The target is a bacterial acyl carrier protein.

Target sequence: MTPEAIRAAVLSILGGIAPEVDLAAIRPDADLRDALDIDSMDFLRFVVRLDERLGVSVPEKDYARVRTLASCIAYLSERGASERGPPRPG

Starting minibinder: SIFDLVRAAEKYEEAVNAEAQKMKAAGASEEEIDAYFEEAKVTLRKMGVPEEHIANVIRRLKFRVQ

Modelled complex:
């Protein structure tokens, strides 16, 4: 995915978690927990959705690398993020 | 696991939102919808969701049903 596509996907995920937030106002270097007023469970939901939507599993040791919009985009690009493919029926 | 709780709570919260939207479209009062959200809080608490998160969930549910 391009950085622009990753950014759009991340913002879509964040908007689903905190729908009251003005996503356009998030500075790239702002701490997402502070900027979105999200709690620890919201952050874990964010991590879950990154895996489900983009195929990137973020281990606890890497949580610090996904704390800002800019660092999250860089991390996901480094890890080869891609939109979820078509479902495979069982 | 904590991730099982996160996924289960998410599914439940979306179901609560969908029902609140239906209630509003059917003409339910703000008071009736708030009573439904109070029931949702009890369920989230029984699942083991922390109170801080429950408060955020209810605030966001009220925002979304406006």
């Amino acid at each position: 995915m391009t950085p622009e596509a990753i950014r759009a996907a991340v913002l879509s995920i964040l908007g689903g978690i905190a729908p009251e937030v003005d996503l356009a106002a998030i500075r790239p270097d702002a701490d997402l927990r502070d900027a979105l007023d999200i709690d620890s469970m919201d952050f874990l939901r964010f991590v879950v959705r990154l895996d489900e939507r983009l195929g990137v599993s973020v281990p606890e040791k890497d949580y610090a690398r996904v704390r800002t919009l800019a660092s999250c985009i860089a991390y996901l690009s480094e890890r080869g993020a891609s939109e979820r493919g078509p479902p495979r029926p069982g | 696991s904590i991730f099982d709780l996160v996924r289960a709570a998410e599914k439940y919260e979306e179901a609560v939102n969908a029902e609140a939207q239906k209630m509003k479209a059917a003409g339910a009062s703000e008071e009736e919808i708030d009573a439904y959200f109070e029931e949702a809080k009890v369920t989230l608490r029984k699942m083991g969701v922390p109170e801080e998160h429950i408060a955020n969930v209810i605030r966001r549910l009220k925002f979304r049903v406006q």

Every structure and every effect on binding described here is predicted by computation rather than measured.

The first mutant carries the swap Ala15→Glu and scores level with the starting design, which remains the template. Position 15 lies in the binder's first helix, where neither side chain makes lasting contact with the target, so the added charge has no evident partner.

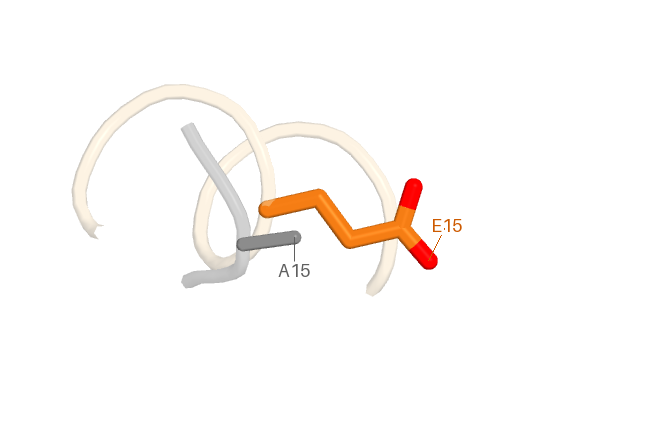
Ala15→Glu, with the old side chain in gray and the new in orange; target residues, blue in close-ups, are too distant to appear here. In every panel, a dashed line is a polar contact in that particular model; the text counts only contacts that most of the models share.

Ile2→Val + Val6→Ile also scores about even with the template and is not kept. In helix 1, the shorter Val2 only grazes target Leu44, against which isoleucine rests. The larger Ile6 meets the same target residues as valine: Met41, Leu44 and Arg45. Together, these small changes in hydrophobic bulk appear to be tolerated.

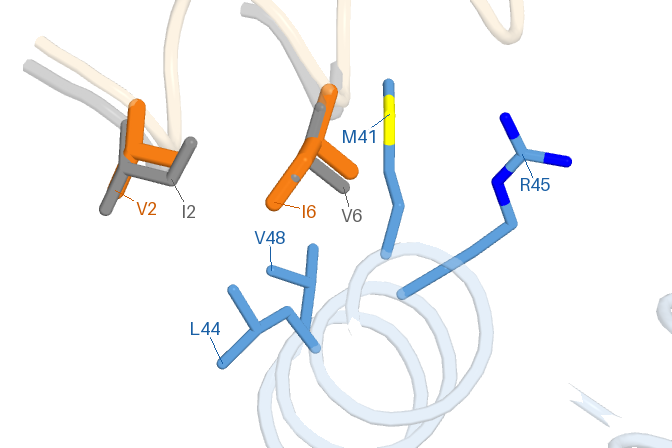
Ile2→Val + Val6→Ile beside target Met41, Leu44, Arg45 and Val48.

Arg59→His scores below the template. From helix 3, arginine forms salt bridges with target Glu20 and Asp37, whereas histidine holds no lasting contact. Binder His53 also loses its hydrogen bond to target Asp42. Histidine, shorter and mostly uncharged, is probably a poor partner for these acidic side chains.

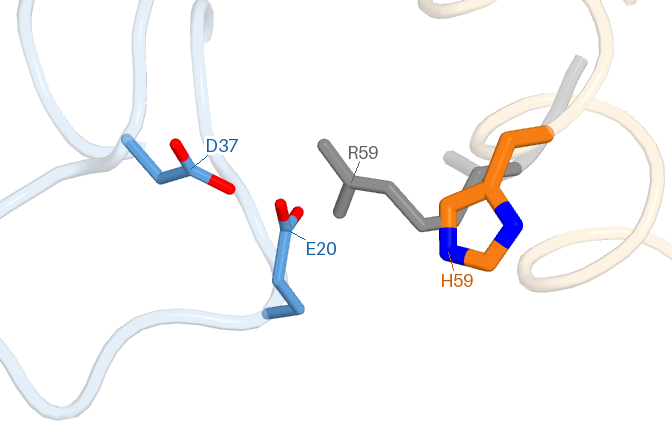
Arg59→His with target Glu20 and Asp37.

With Lys62→His, the mutant scores above the template and takes its place. Neither residue at this helix 3 position engages the target steadily. Elsewhere, Pro50 in a binder loop settles against target Met41, and binder His53 gives up its hydrogen bond to target Asp42. These shifts do not clearly explain the gain.

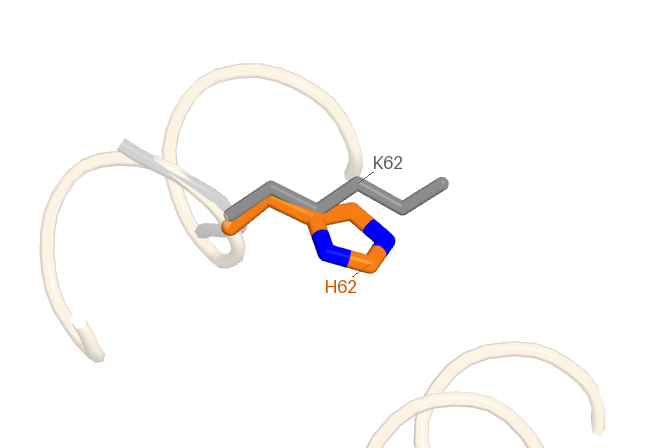
Lys62→His, with no target residue near enough to show.

Phe3→Leu + His53→Gln falls far below the new template. Before the swaps, Phe3 in helix 1 lies against target Leu44 and Val48, while His53 in helix 3 hydrogen-bonds to target Asp39 and fits against both it and Met41. The mutant cannot be placed reliably on the target, so its contacts are unknown, and this pair alone cannot show which swap is responsible.

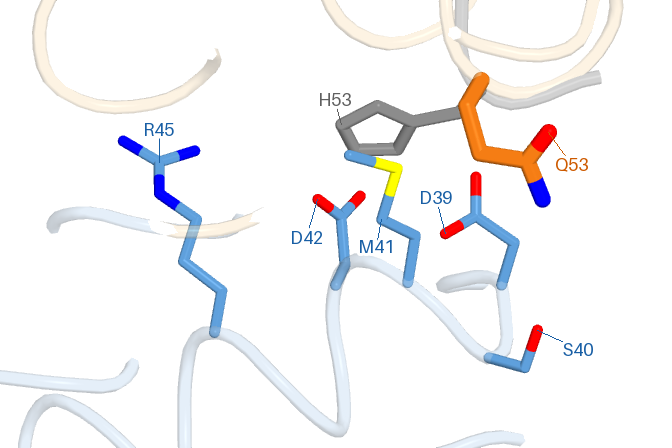
His53→Gln among target Asp39, Met41, Asp42 and Arg45.

Glu10→Gln + Arg60→Trp likewise scores far below the template. Glu10 in helix 1 pairs with target Arg45 and Arg49. Arg60 in helix 3 forms salt bridges with target Glu20 and Asp42, lies along Ile17, Ala18 and Pro19, and hydrogen-bonds to the Ile17 backbone. No dependable bound arrangement emerges for the mutant. A bulky, neutral tryptophan plausibly suits that acidic site poorly, although its effect is not isolated.

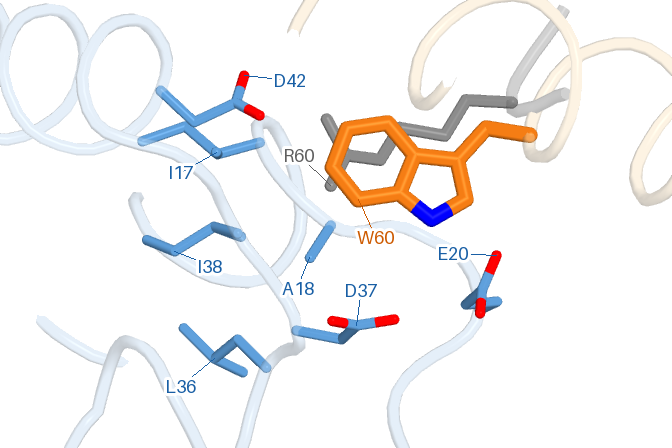
Arg60→Trp near target Ile17, Glu20, Asp37 and Asp42.

The helix 1 mutant Leu5→Phe + Arg7→Ile comes in below the template. Phe5 makes fuller contact with target Met41 than leucine does, and Ile7 touches target Val48 as arginine does. However, binder Phe3 leaves target Leu44, and binder Arg60 loses its salt bridge to target Glu20 and sits near the positive target Arg45. The added local packing may be outweighed by disturbance elsewhere.

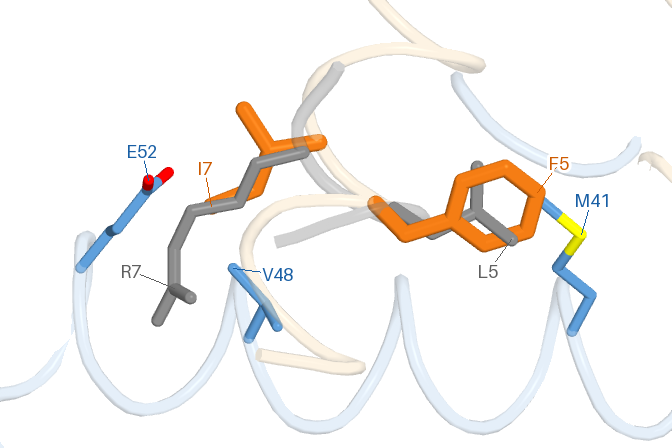
Leu5→Phe + Arg7→Ile with target Met41, Val48 and Glu52.

Phe3→Tyr + Glu13→Leu puts the mutant far below the template. Tyr3 keeps target Val48 and hydrogen-bonds to target Asp51, but loses Leu44. Leu13, also in helix 1, cannot replace glutamate's salt bridge to target Arg45. Among other shifts, binder Val6 trades target Leu44 for Val48, and binder Arg59 loses its salt bridge to target Glu20. Either swap could be costly, and the new hydrogen bond evidently does not compensate.

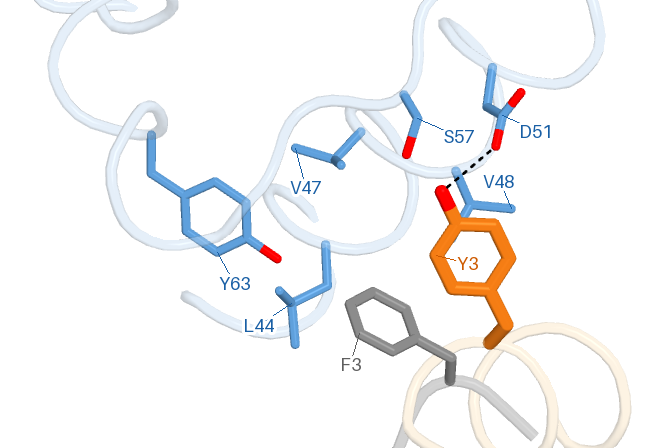
Phe3→Tyr beside target Leu44, Val48 and Asp51.

On its own, Phe3→Leu scores below the template. Leucine still reaches target Leu44 but no longer Val48, suggesting that the broader phenyl ring covers this hydrophobic patch better. Binder Arg60 again loses its pairing with target Glu20. The drop is smaller than with Phe3→Leu + His53→Gln, which implies that Gln53 adds a cost in that pair.

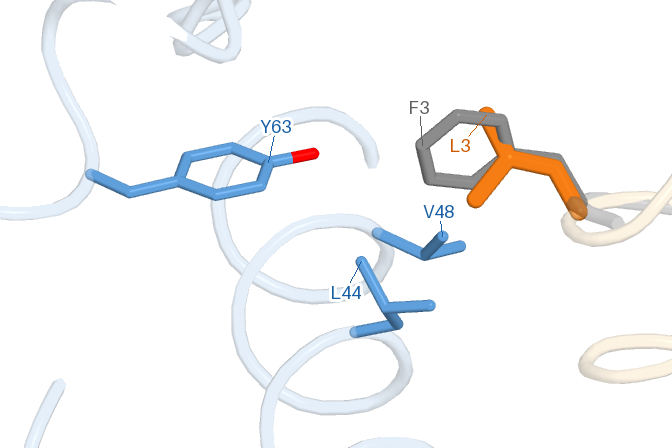
Phe3→Leu with target Leu44, Val48 and Tyr63.

Val6→Ile + His53→Gln lands far below the template. Val6 normally sits against target Leu44 and Arg45, and His53 against target Asp39 and Met41, but the mutant yields no trustworthy complex. Since Ile6 is tolerated alongside Val2, suspicion falls on Gln53. Glutamine can form hydrogen bonds, yet it may not reproduce the way the histidine ring combines them with packing.

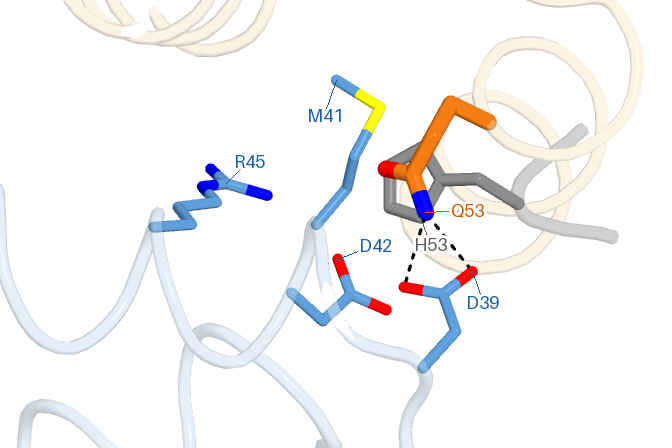
His53→Gln near target Asp39, Met41, Asp42 and Arg45.

The mutant Phe3→Arg + Glu14→Tyr also scores far below the template. Arg3 retains target Val48 and hydrogen-bonds to the backbone of target Val58, but leaves Leu44. In helix 1, Tyr14 gains a hydrogen bond to target Arg49, which glutamate only brushes. Placing a charge on the hydrophobic patch is a plausible cause, though the swaps are not separated.

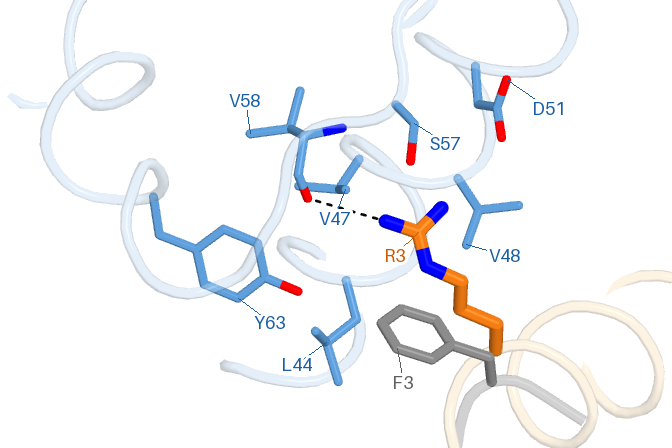
Phe3→Arg among target Leu44, Val48, Asp51 and Val58.

Glu10→Ala + Lys11→Ala scores above the template, and both helix 1 swaps are carried forward with His62. Ala10 still rests on target Arg45, without glutamate's salt bridges to Arg45 and Arg49. Position 11 has no lasting contact before or after. Binder Leu5 now meets target Met41, and binder Arg64 hydrogen-bonds to the backbone of target Gly16, although binder Arg60 loses its salt bridge to target Glu20. Alanine is small and favors helices, so it may steady the helix or let it seat better. Neither swap can be credited alone.

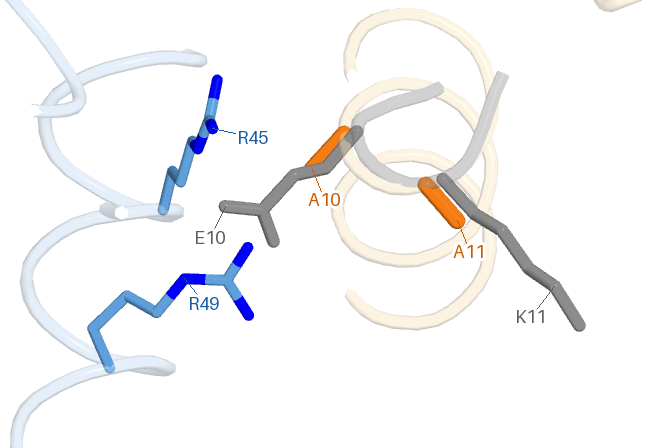
Glu10→Ala + Lys11→Ala with target Arg45 and Arg49.

Against this template, Glu52→His + His53→Lys scores far below. Binder Glu52 in helix 3 only skims target Asp39, whereas His53 hydrogen-bonds to it and touches target Met41. The mutant's position on the target is too uncertain to read. A positive lysine might seem suited to aspartate, but the result fits the idea that histidine's shape matters here.

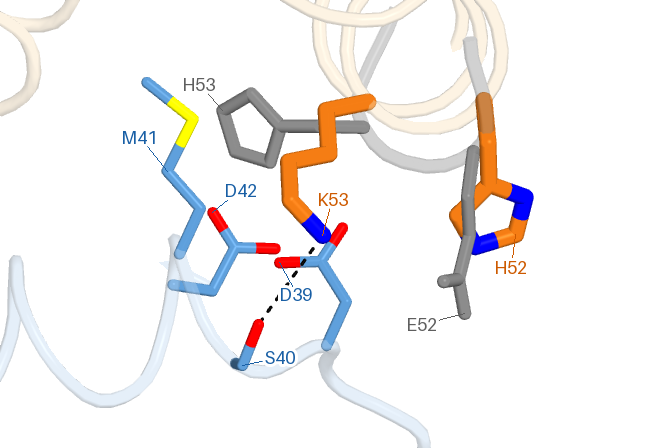
Glu52→His + His53→Lys beside target Asp39, Ser40, Met41 and Asp42.

Glu52→Asn scores on a par with the template and is not adopted. Both side chains make only glancing contact with target Asp39, and binder Val49 slips off target Met41 at no evident cost. This tolerance at binder position 52 points further toward Lys53 as the problem in the preceding pair.

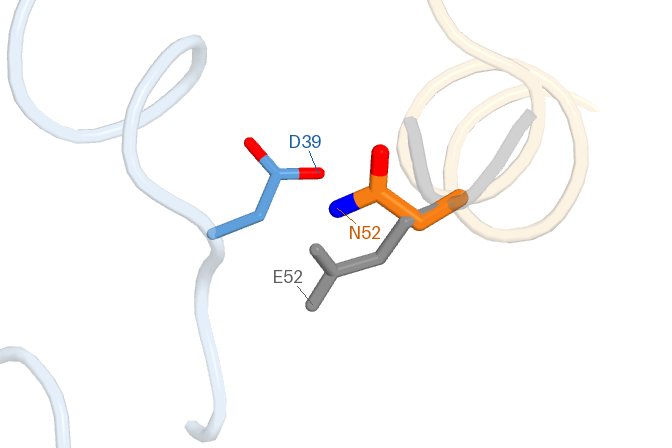
Glu52→Asn next to target Asp39.

The single swap Arg7→Trp drops the mutant far below the template. Tryptophan keeps the contact with target Val48 and adds one with target Glu52. Over in helix 3, however, Arg60 and Phe63 come away from target Pro19, and Arg64 loses its hydrogen bond to target Gly16. The large ring may shift the binder, gaining contact under one helix at the other's expense.

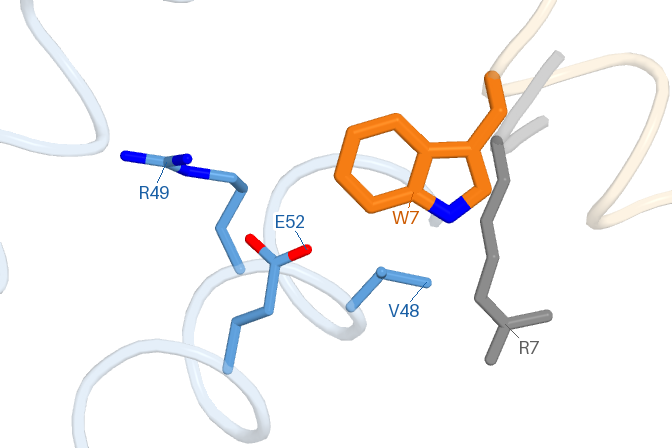
Arg7→Trp with target Val48, Arg49 and Glu52.

Ala9→Ile + Arg64→Lys scores roughly level, leaving the template unchanged. In helix 1, isoleucine only grazes target Met41, just as alanine does. In helix 3, Lys64 preserves both the hydrogen bond to the target Gly16 backbone and the contact with target Pro19, so another long, positive side chain seems able to serve.

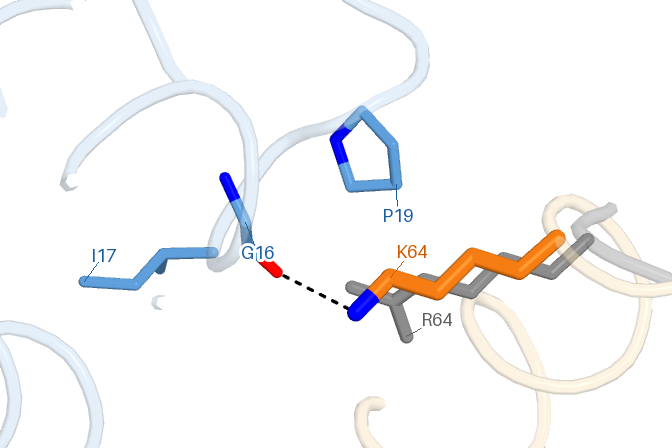
Arg64→Lys beside target Gly16, Ile17 and Pro19.

Phe3→Asp + Arg64→Leu scores below the template. The short, charged Asp3 abandons target Leu44 and Val48. Leu64 still touches target Pro19, but its side chain cannot donate a hydrogen bond to Gly16. Either loss may contribute, and a new salt bridge from binder Arg7 to target Glu52 does not appear to offset them.

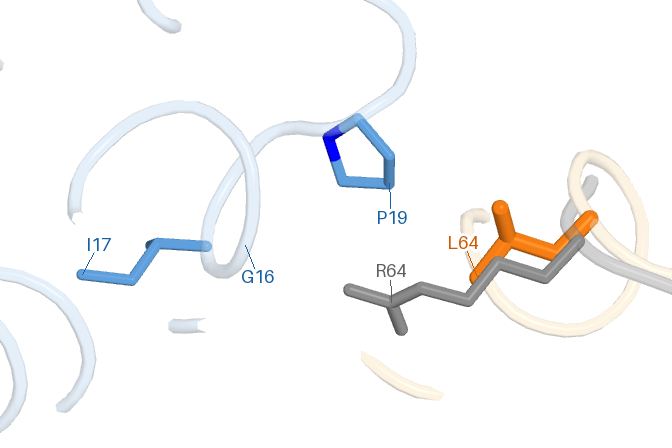
Arg64→Leu with target Gly16, Ile17 and Pro19.

The best design overall carries Glu10→Ala + Lys11→Ala + Lys62→His. It scores far above the starting design, and its interface is predicted with confidence.

Final sequence: SIFDLVRAAAAYEEAVNAEAQKMKAAGASEEEIDAYFEEAKVTLRKMGVPEEHIANVIRRLHFRVQ

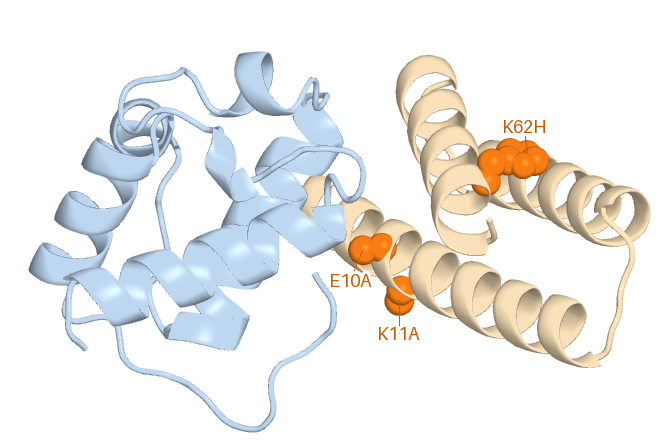
The final complex, with the target in pale blue, the binder in pale orange and the side chains that differ from the start as orange spheres.

The predictions favor a binder that covers the target's Met41, Leu44 and Val48 with nonpolar surface. Binder Phe3 spans Leu44 and Val48, with Leu5, Val6, Arg7 and the loop residues Val49 and Pro50 completing the cover. Beside this patch, binder Glu13 pairs with target Arg45 and binder Glu14 with Arg45 and Arg49, while alanines at binder positions 10 and 11 are favored as a pair.

On helix 3, the favored design offers His53 and Asn56 as hydrogen-bond partners for target Asp39. Its long, positive Arg59 and Arg60 reach target Glu20 and Asp42, respectively. Binder Phe63 covers target Pro19, and either arginine or lysine at position 64 reaches the target Gly16 backbone. Binder His62 is favored for reasons the contacts leave unclear.

The predictions argue against leucine at binder position 3, histidine at 59 and tryptophan at 7. On the weaker evidence of paired swaps, they also discourage polar or charged groups at position 3 and the replacement of His53 or Arg60. Above all, they favor keeping both helices seated on the target over adding a local contact that disturbs the rest of the interface.